Side-chain swaps in a minibinder against a Rho termination factor N-terminal domain-containing protein

The target is a Rho termination factor N-terminal domain-containing protein, or possibly one domain of it: MAMKMENISNGKVIGIGEVTILPGEVKEIPAAYEASPILEVYKKMGFARITGKVSAPAKTQEEVEAEKKAAAEKAAADAEELRKARLASLEGISEEGLASLANELGINPAECKDQADVLKKVKAALTKKK

The starting binder is an 85-residue helical minibinder: NIAARTMYILDLLEQDMSDSELRRIIRQLQRMIREPRRMLRDRGGRMSKIARIETKSWILLLKNLIDMIEDELRENRRRRHHHHQ

Predicted starting complex, target first:
């Protein structure tokens, strides 16, 4: 039986990936999202119940490891895409958006000389390889 | 990391929190939403499908979390008014 997500929230719409779940609905979760942190957050909030665990198809150990490796590679690619999107957003970023991003990176705009200094430090932080 | 920050906030919410602390958390969540929302608005056509979908999913989740905290604040206010009546 495929993993399913029930929306047990009080009138809120929840979603994961391309799936949107209305209050009281139960929908199948695509396999790619079965380990998504979004699921764990909604469970902790009390908005979702997960049923029908991924146990019906027996998987070899090799298939489990390949799926874990593929998921890790996808997560890394998605993180790189997000990093690239944040770098691209700097070209038209508002003063408010720049301050928000700086704070997320641990850069205090009050310690910078001006907006150009903030932008320089944010850009440097985003271009560094982990 | 949006997931780690969100989970930390959920751990904080398990504690007995004042209205003032709850409002501070709402402001933090609103700050967490601004950049993803701006990226979708300004650069959505340049984002990959995966990045767009993930960003939208997190924005929806964070909005739901803010609503949950606002509901708690309203319930706290109601309890104080009924107590004084």
């Amino acid at each position: 039986m495929a993993m399913k997500m029930e929306n047990i929230s009080n009138g809120k719409v929840i979603g994961i990936g391309e799936v949107t779940i209305l209050p009281g609905e139960v929908k199948e979760i695509p396999a790619a999202y079965e380990a998504s942190p979004i699921l764990e957050v909604y469970k902790k909030m009390g908005f979702a119940r997960i049923t029908g665990k991924v146990s019906a198809p027996a998987k070899t150990q090799e298939e489990v490891e390949a799926e874990k490796k593929a998921a890790a590679e996808k997560a890394a690619a998605d993180a790189e895409e997000l990093r690239k999107a944040r770098l691209a957003s700097l070209e038209g970023i508002s003063e408010e958006g720049l301050a928000s991003l700086a704070n997320e990176l641990g850069i205090n705009p009050a310690e910078c000389k001006d907006q150009a200094d903030v932008l320089k430090k944010v850009k440097a932080a985003l271009t560094k390889k982990k | 990391n949006i997931a780690a920050r969100t989970m930390y906030i959920l751990d904080l919410l398990e504690q007995d929190m004042s209205d003032s602390e709850l409002r501070r958390i709402i402001r933090q969540l609103q700050r967490m939403i601004r950049e993803p929302r701006r990226m979708l608005r300004d650069r959505g056509g340049r984002m990959s499908k995966i990045a767009r979908i993930e960003t939208k999913s997190w924005i929806l989740l964070l909005k739901n979390l803010i609503d949950m905290i606002e509901d708690e604040l309203r319930e706290n206010r109601r309890r104080r008014h009924h107590h004084h009546q």

The site on the target has two parts. A helical surface presents Pro37, Ile38, Val41, Tyr42 and Met45, with Lys44 and Phe47 alongside, and an extended stretch from Lys12 to Glu18 offers backbone groups for hydrogen bonding. The binder's first helix lies against the helical surface, and its third helix spans both parts. All structures and outcomes here are computed, not measured by experiment. Each trial makes its swaps in the binder, working from the best design so far.

Trial 1 makes the swap Gln28→Arg in the second helix, where the glutamine has no lasting contact with the target. Binding is expected to stay about level with that of the starting design, which is retained. The pose shifts, but the arginine also finds no steady partner, which probably explains why the added charge matters little.

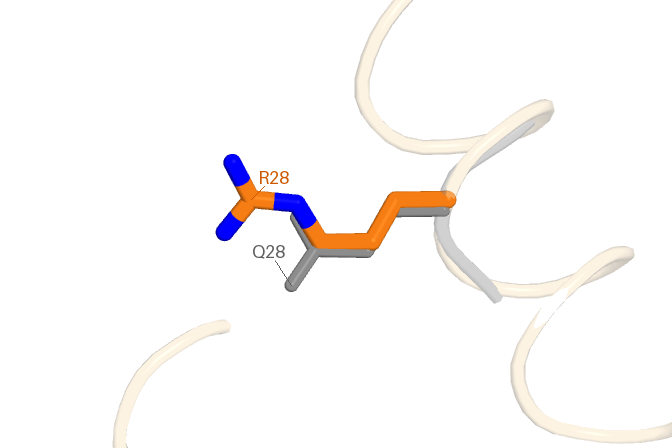
Gln28→Arg, with no target residue near enough to draw; close-ups show the old side chain in gray, the new one in orange and target residues in blue. Here and below, any dashes link polar atoms that lie close in one sampled model; some don't hold up in repeat predictions, and the text doesn't count them.

Trial 2 combines Tyr8→Ser + Leu65→Met. Tyr8, in the first helix, does not engage the target, while Leu65, in the third, rests on the target's Met45. The predicted direction of binding is upward, and both swaps are carried forward. Ser8 has no steady partner and Met65 still meets Met45, but the pose shifts and the binder's Met68 now reaches Met45 too. A flexible methionine may let this nonpolar cluster fit more closely, although neither swap is tested alone.

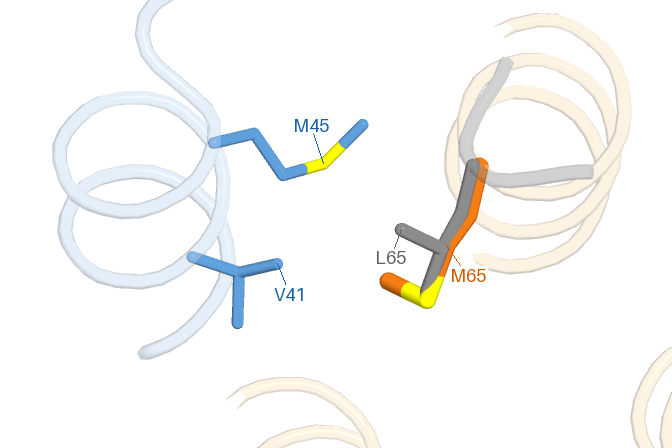
Leu65→Met beside the target's Val41 and Met45.

Trial 3 places Glu54→Pro + Leu60→Phe in the third helix. Glu54 only grazes the target's Tyr33, Ser36 and Ile38, and Leu60 lies against its Ile14. The modelled complex is far looser than with the best design so far, and the pair is dropped. Phe60 covers target residues Val13 to Gly15, Pro54 brushes only Tyr33, and the binder's Met68 leaves the target's Met45. Proline lacks the amide hydrogen that a helix uses for bonding and is the likelier cause, but the phenylalanine may contribute.

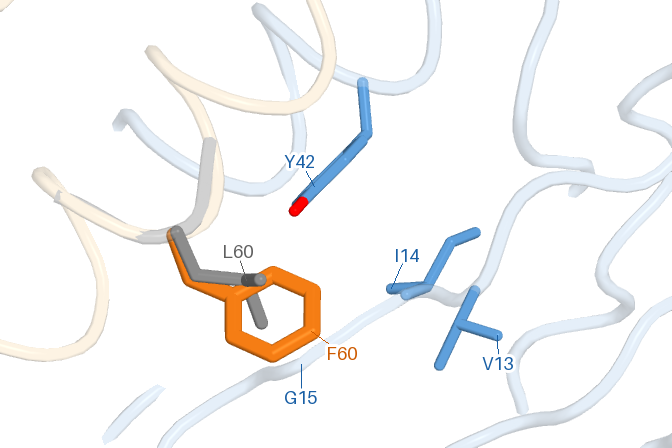
Leu60→Phe with the target's Val13, Ile14, Gly15 and Tyr42.

Trial 4 tries Met65→Ile + Asp71→Ser in the third helix. Met65 touches the target's Met45, and Asp71 forms a salt bridge with its Lys12. With these swaps, the binder is predicted to underperform the best design so far. Ile65 still meets Met45, but the binder's Met68 no longer does, and the salt bridge is gone. Isoleucine, branched close to the backbone, may fit the cluster less well than methionine, though the two swaps are not separated here.

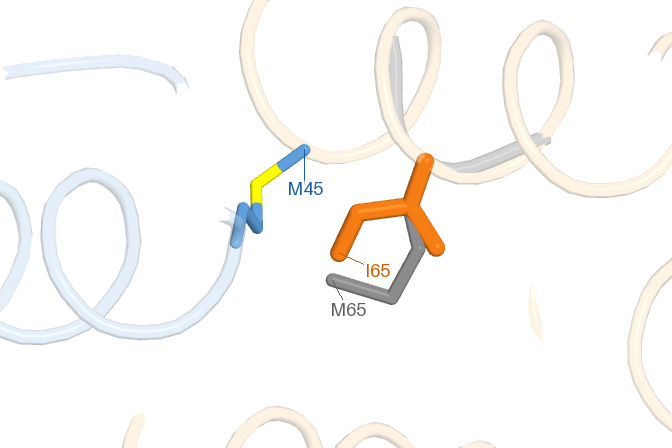
Met65→Ile beside the target's Met45.

Trial 5 makes Glu54→Leu, replacing the glutamate that skims the target's Tyr33, Ser36 and Ile38. In the prediction, this variant looks like a worse binder than the best design so far. The leucine settles against Tyr33 and the pose shifts. This partly polar edge may suit glutamate better, so that a new nonpolar contact does not repay its loss.

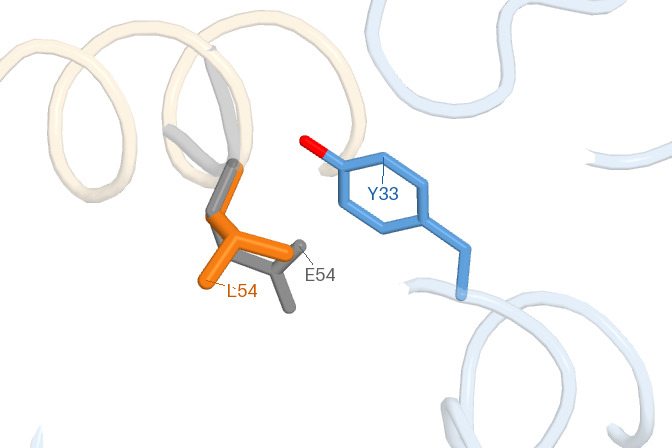
Glu54→Leu beside the target's Tyr33.

Trial 6 introduces Asp11→Gln + Glu14→Val in the first helix, where both acids form salt bridges with the target's Lys44. The pair counts as a large loss for predicted binding. The variant cannot be placed reliably on the target, so its contacts are unknown. Removing both negative charges plausibly costs the first helix an anchor.

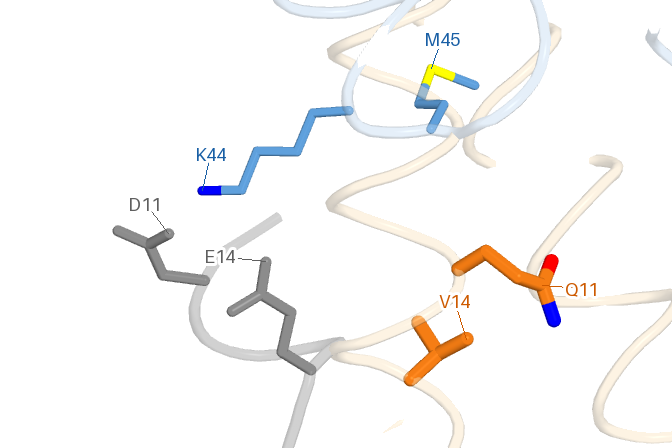
Asp11→Gln + Glu14→Val, laid onto the earlier pose, with the target's Lys44 and Met45.

Trial 7 pairs Leu60→Trp + Asn64→Ala in the third helix. Leu60 touches the target's Ile14, while Asn64 hydrogen-bonds to the target's Val13 backbone and Tyr42 and leans on its Phe47. Binding is expected to fall sharply relative to the best design so far. Trp60 spreads over Val13 to Gly15 and makes its own bond to the Val13 backbone, but Ala64 hardly reaches the target. In the shifted pose, the binder's Ile53 and Glu54 engage the target's Tyr33, and its Leu10 leaves the target's Val41. The new contacts apparently cannot replace those of the asparagine, though the bulky tryptophan may carry its own cost.

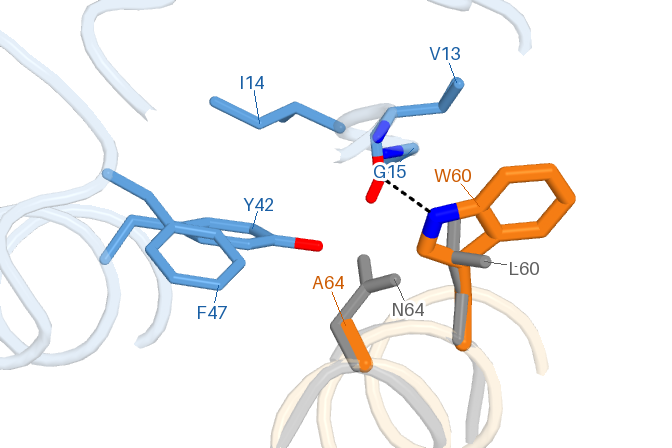
Leu60→Trp + Asn64→Ala with the target's Val13, Ile14, Gly15, Tyr42 and Phe47.

Trial 8 makes Asn64→Trp alone, replacing the side chain that links the target's Val13 and Tyr42. Predicted binding moves steeply downward. The tryptophan lies against the target's Lys12, Tyr42 and Phe47 but makes neither hydrogen bond. The pose shifts, and the binder's Ser57, Leu60 and Asp71 lose their hold on the target's Gly17, Ile14 and Lys12, respectively. The large ring seems to displace the third helix from the extended stretch.

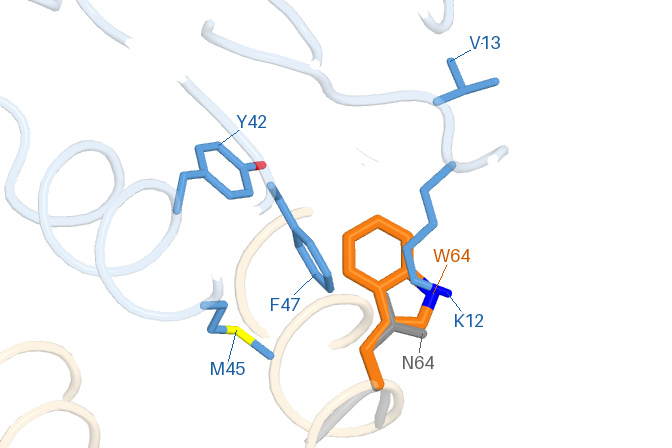
Asn64→Trp among the target's Lys12, Val13, Tyr42, Met45 and Phe47.

Trial 9 combines Ile50→Asp + Leu60→Met in the third helix. Ile50 just reaches the target's Tyr33, and Leu60 rests on its Ile14. The modelled complex is about as tight as with the best design so far, so neither swap is kept. Asp50 still grazes Tyr33, while Met60 meets the target's Ile14 and Gly15. Methionine probably stands in for leucine as a nonpolar chain of similar size.

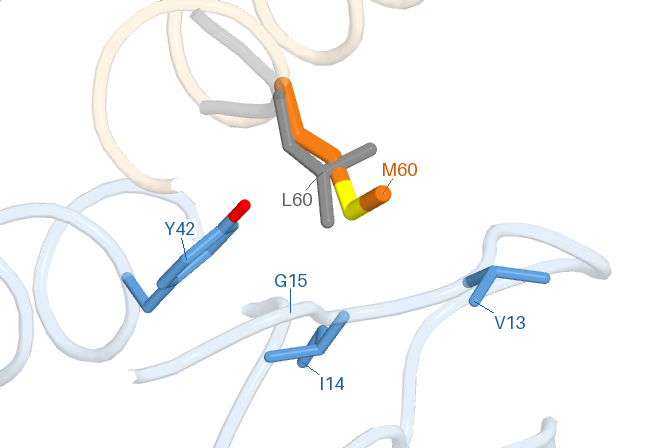
Leu60→Met with the target's Val13, Ile14, Gly15 and Tyr42.

Trial 10 makes Ser20→Arg at a second-helix position with no steady target partner. With this swap, the binder is expected to track the best design so far closely, and it is not adopted. The arginine likewise stays unengaged, the probable reason for the level result, although the binder's Trp58 loses touch with the target's Val41.

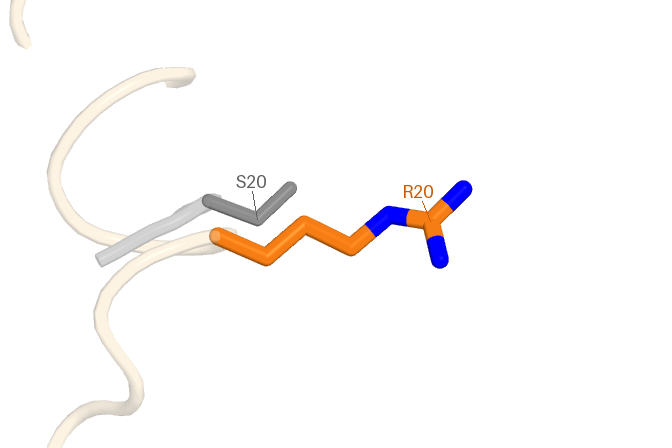
Ser20→Arg, with no target residue close enough to show.

Trial 11 tries Ser57→Gly + Leu61→Ala in the third helix. Ser57 hydrogen-bonds to the target's Gly17 backbone, and Leu61 sits among its Ile38, Val41 and Tyr42. As modelled, the variant looks like neither a better nor a worse binder, and the best design so far stands. The pose shifts, leaving Gly57 faintly touching Ile38 and Ala61 against Tyr42. The contacts do not explain why these losses cost so little.

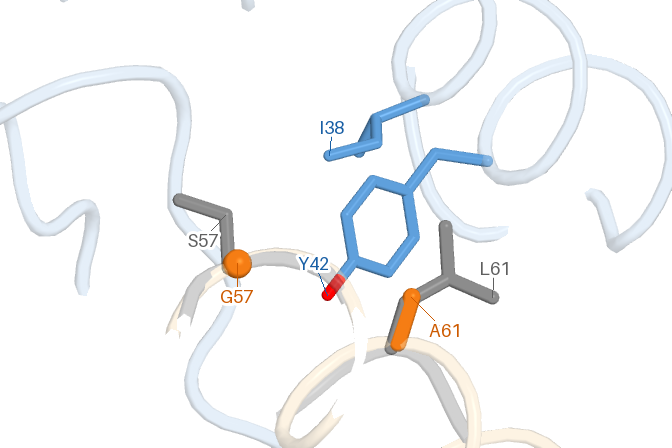
Ser57→Gly + Leu61→Ala with the target's Ile38 and Tyr42.

Trial 12 makes Asn64→Ile, at the residue that bonds to the target's Val13 and Tyr42 and touches its Phe47. The swap counts as a loss for predicted binding. Isoleucine contacts the target's Ile14, Tyr42 and Phe47, while the binder's Leu60 leaves Ile14 and its Asp67 pairs with the target's Lys12. Since isoleucine is much nearer asparagine in size than tryptophan is, the result suggests that the hydrogen bonds matter as well as the fit.

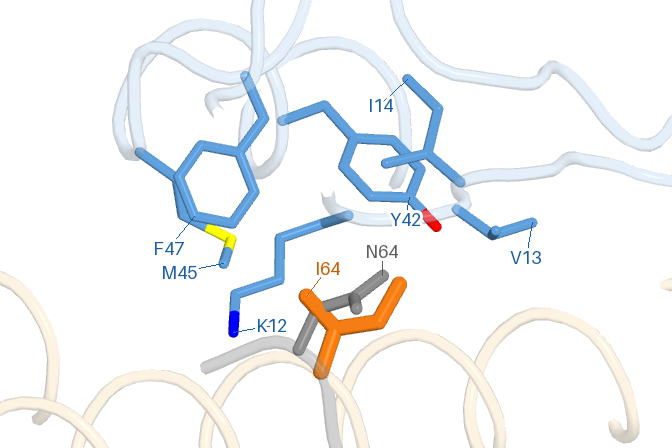
Asn64→Ile among the target's Lys12, Val13, Ile14, Tyr42, Met45 and Phe47.

Trial 13 makes Asp67→Ala in the third helix, where the aspartate lightly touches the target's Lys12. Binding is expected to stay about level with the best design so far, and the swap is left behind. Alanine rests against Lys12. That lysine already pairs with the binder's Asp71, so a second acid may add little.

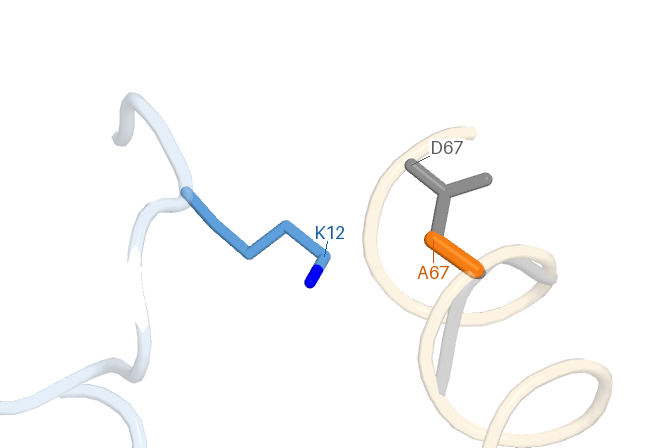
Asp67→Ala beside the target's Lys12.

Trial 14 reverses a charge with Asp11→Lys, at one of the two acids paired with the target's Lys44. Predicted binding moves in neither direction, and Asp11 stays. The new lysine finds no steady partner. Read with trial 6, this suggests that the binder's Glu14 can serve Lys44 alone, though it does not show that Asp11 could.

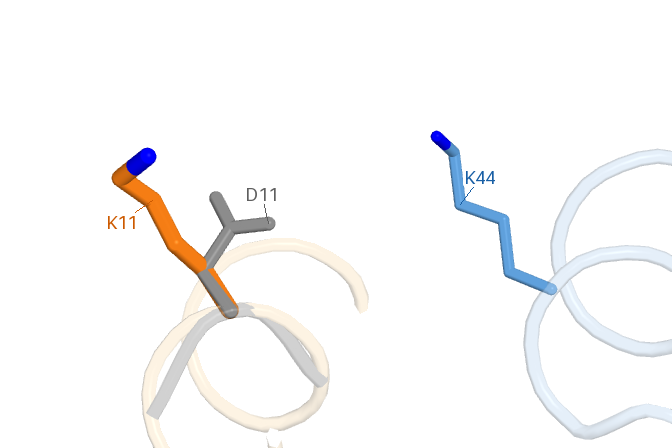
Asp11→Lys with the target's Lys44.

Trial 15 makes Asp71→His, replacing the salt-bridge partner of the target's Lys12. The modelled complex is little different in strength from that of the best design so far, which is retained. Histidine makes no lasting contact, but the binder's Asp67 takes over the bridge, which probably compensates. The result also hints that the loss in trial 4 owes more to Met65→Ile than to removing this acid.

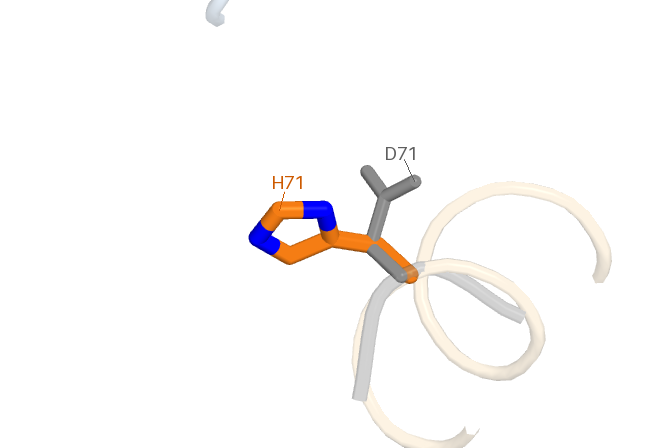
Asp71→His, with no target residue near enough to draw.

Trial 16 combines Ser57→Asn + Asn64→Trp. Ser57 bonds to the target's Gly17 backbone, and Asn64 to its Val13 backbone and Tyr42. With both swaps, the binder is predicted to underperform the best design so far. In a shifted pose, Asn57 keeps the Gly17 bond and touches the target's Ile16, while Trp64 bonds to the Val13 backbone and meets the target's Lys12 and Phe47. The binder's Asp67 pairs with Lys12, but its Leu60 and Met68 leave the target's Ile14 and Met45. Keeping both backbone bonds may explain why the loss is smaller than with Asn64→Trp alone, yet the bond to Tyr42 is still missing.

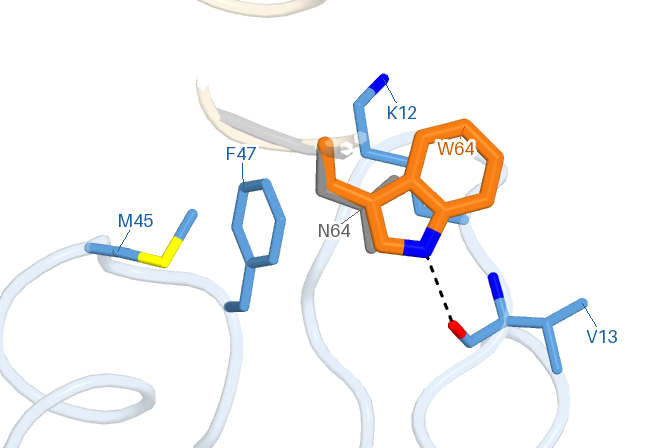
Asn64→Trp with the target's Lys12, Val13, Met45 and Phe47.

Trial 17 makes Leu10→Tyr in the first helix, where leucine nestles among the target's Val41, Lys44 and Met45. In the prediction, the variant looks like a far worse binder than the best design so far. No reliable pose emerges, so new contacts cannot be assigned. A long, rigid ring with a polar tip probably does not fit the space that leucine fills.

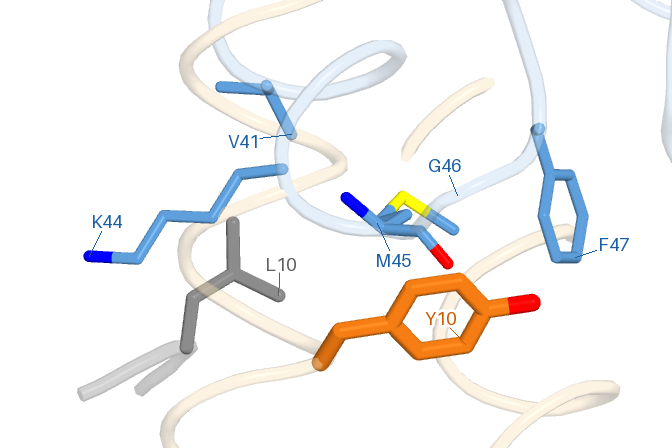
Leu10→Tyr, laid onto the earlier pose, with the target's Val41, Lys44, Met45, Gly46 and Phe47.

Trial 18 makes Ile53→Lys in the third helix, where isoleucine lies against the target's Gly17 and Glu18. The swap counts as a gain for predicted binding and is kept. Lysine touches the same two residues. The binder's Ile50 now rests on the target's Ala32 and Tyr33, its Glu54 also meets Tyr33, and its Lys49 gives up a salt bridge with Glu18. A flexible, positive chain may suit the surroundings of this acid better, although Lys53 makes no salt bridge of its own, and the added packing nearby may also help.

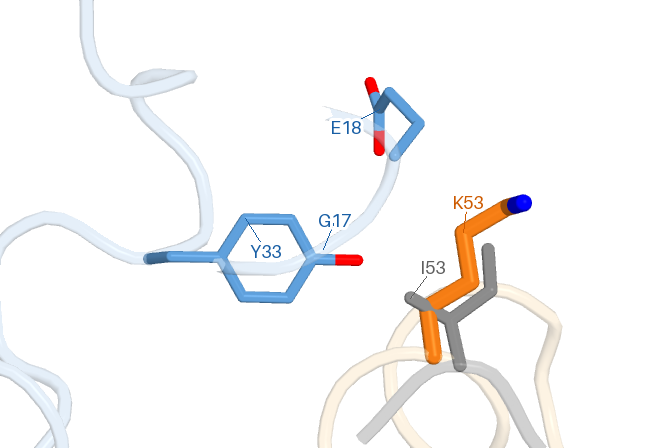
Ile53→Lys with the target's Gly17, Glu18 and Tyr33.

The best design overall carries Tyr8→Ser + Ile53→Lys + Leu65→Met and is predicted, with a confidently modelled interface, to bind far better than the start: NIAARTMSILDLLEQDMSDSELRRIIRQLQRMIREPRRMLRDRGGRMSKIARKETKSWILLLKNMIDMIEDELRENRRRRHHHHQ

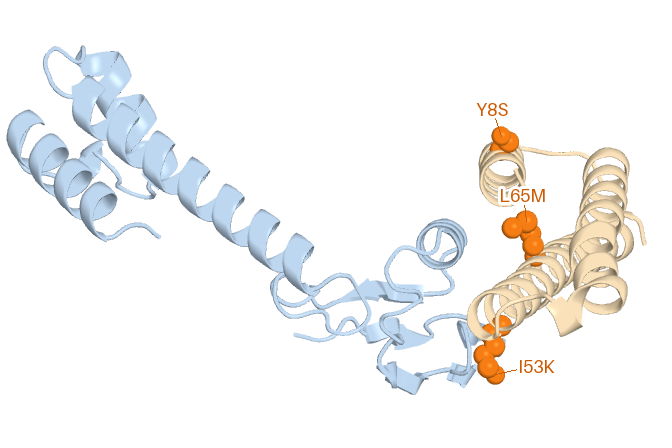
The final complex, with the target in pale blue, the binder in pale orange and the side chains that differ from the start as orange spheres.

The predictions favor a binder that covers the target's helical surface with well-fitting nonpolar side chains. In the final design, the binder's Met7, Leu10, Trp58 and Leu61 surround the target's Val41, and its Met65 and Met68 meet the target's Met45. Binder position 10 favors leucine over tyrosine, and position 65 appears to favor methionine, though that evidence comes from paired swaps. The clearest polar preference is for asparagine at binder position 64, which bonds to both the target's Val13 backbone and its Tyr42. Every variant that replaces it is predicted to bind less well.

Around this core, the predictions favor lysine at binder position 53 beside the target's Glu18, glutamate at 54, leucine or methionine at 60, and an acid such as Glu14 facing the target's Lys44. Either Asp67 or Asp71 of the binder seems able to pair with the target's Lys12. The second-helix positions tried make little difference, and positions 57 and 61 tolerate being shrunk together. The changes to avoid are removing both first-helix acids that pair with Lys44, placing large rings at 10 or 64, and trading the hydrogen bonds of Asn64 for nonpolar contact. Proline at 54 and aromatic rings at 60 are also suspect, although each is seen only alongside another swap.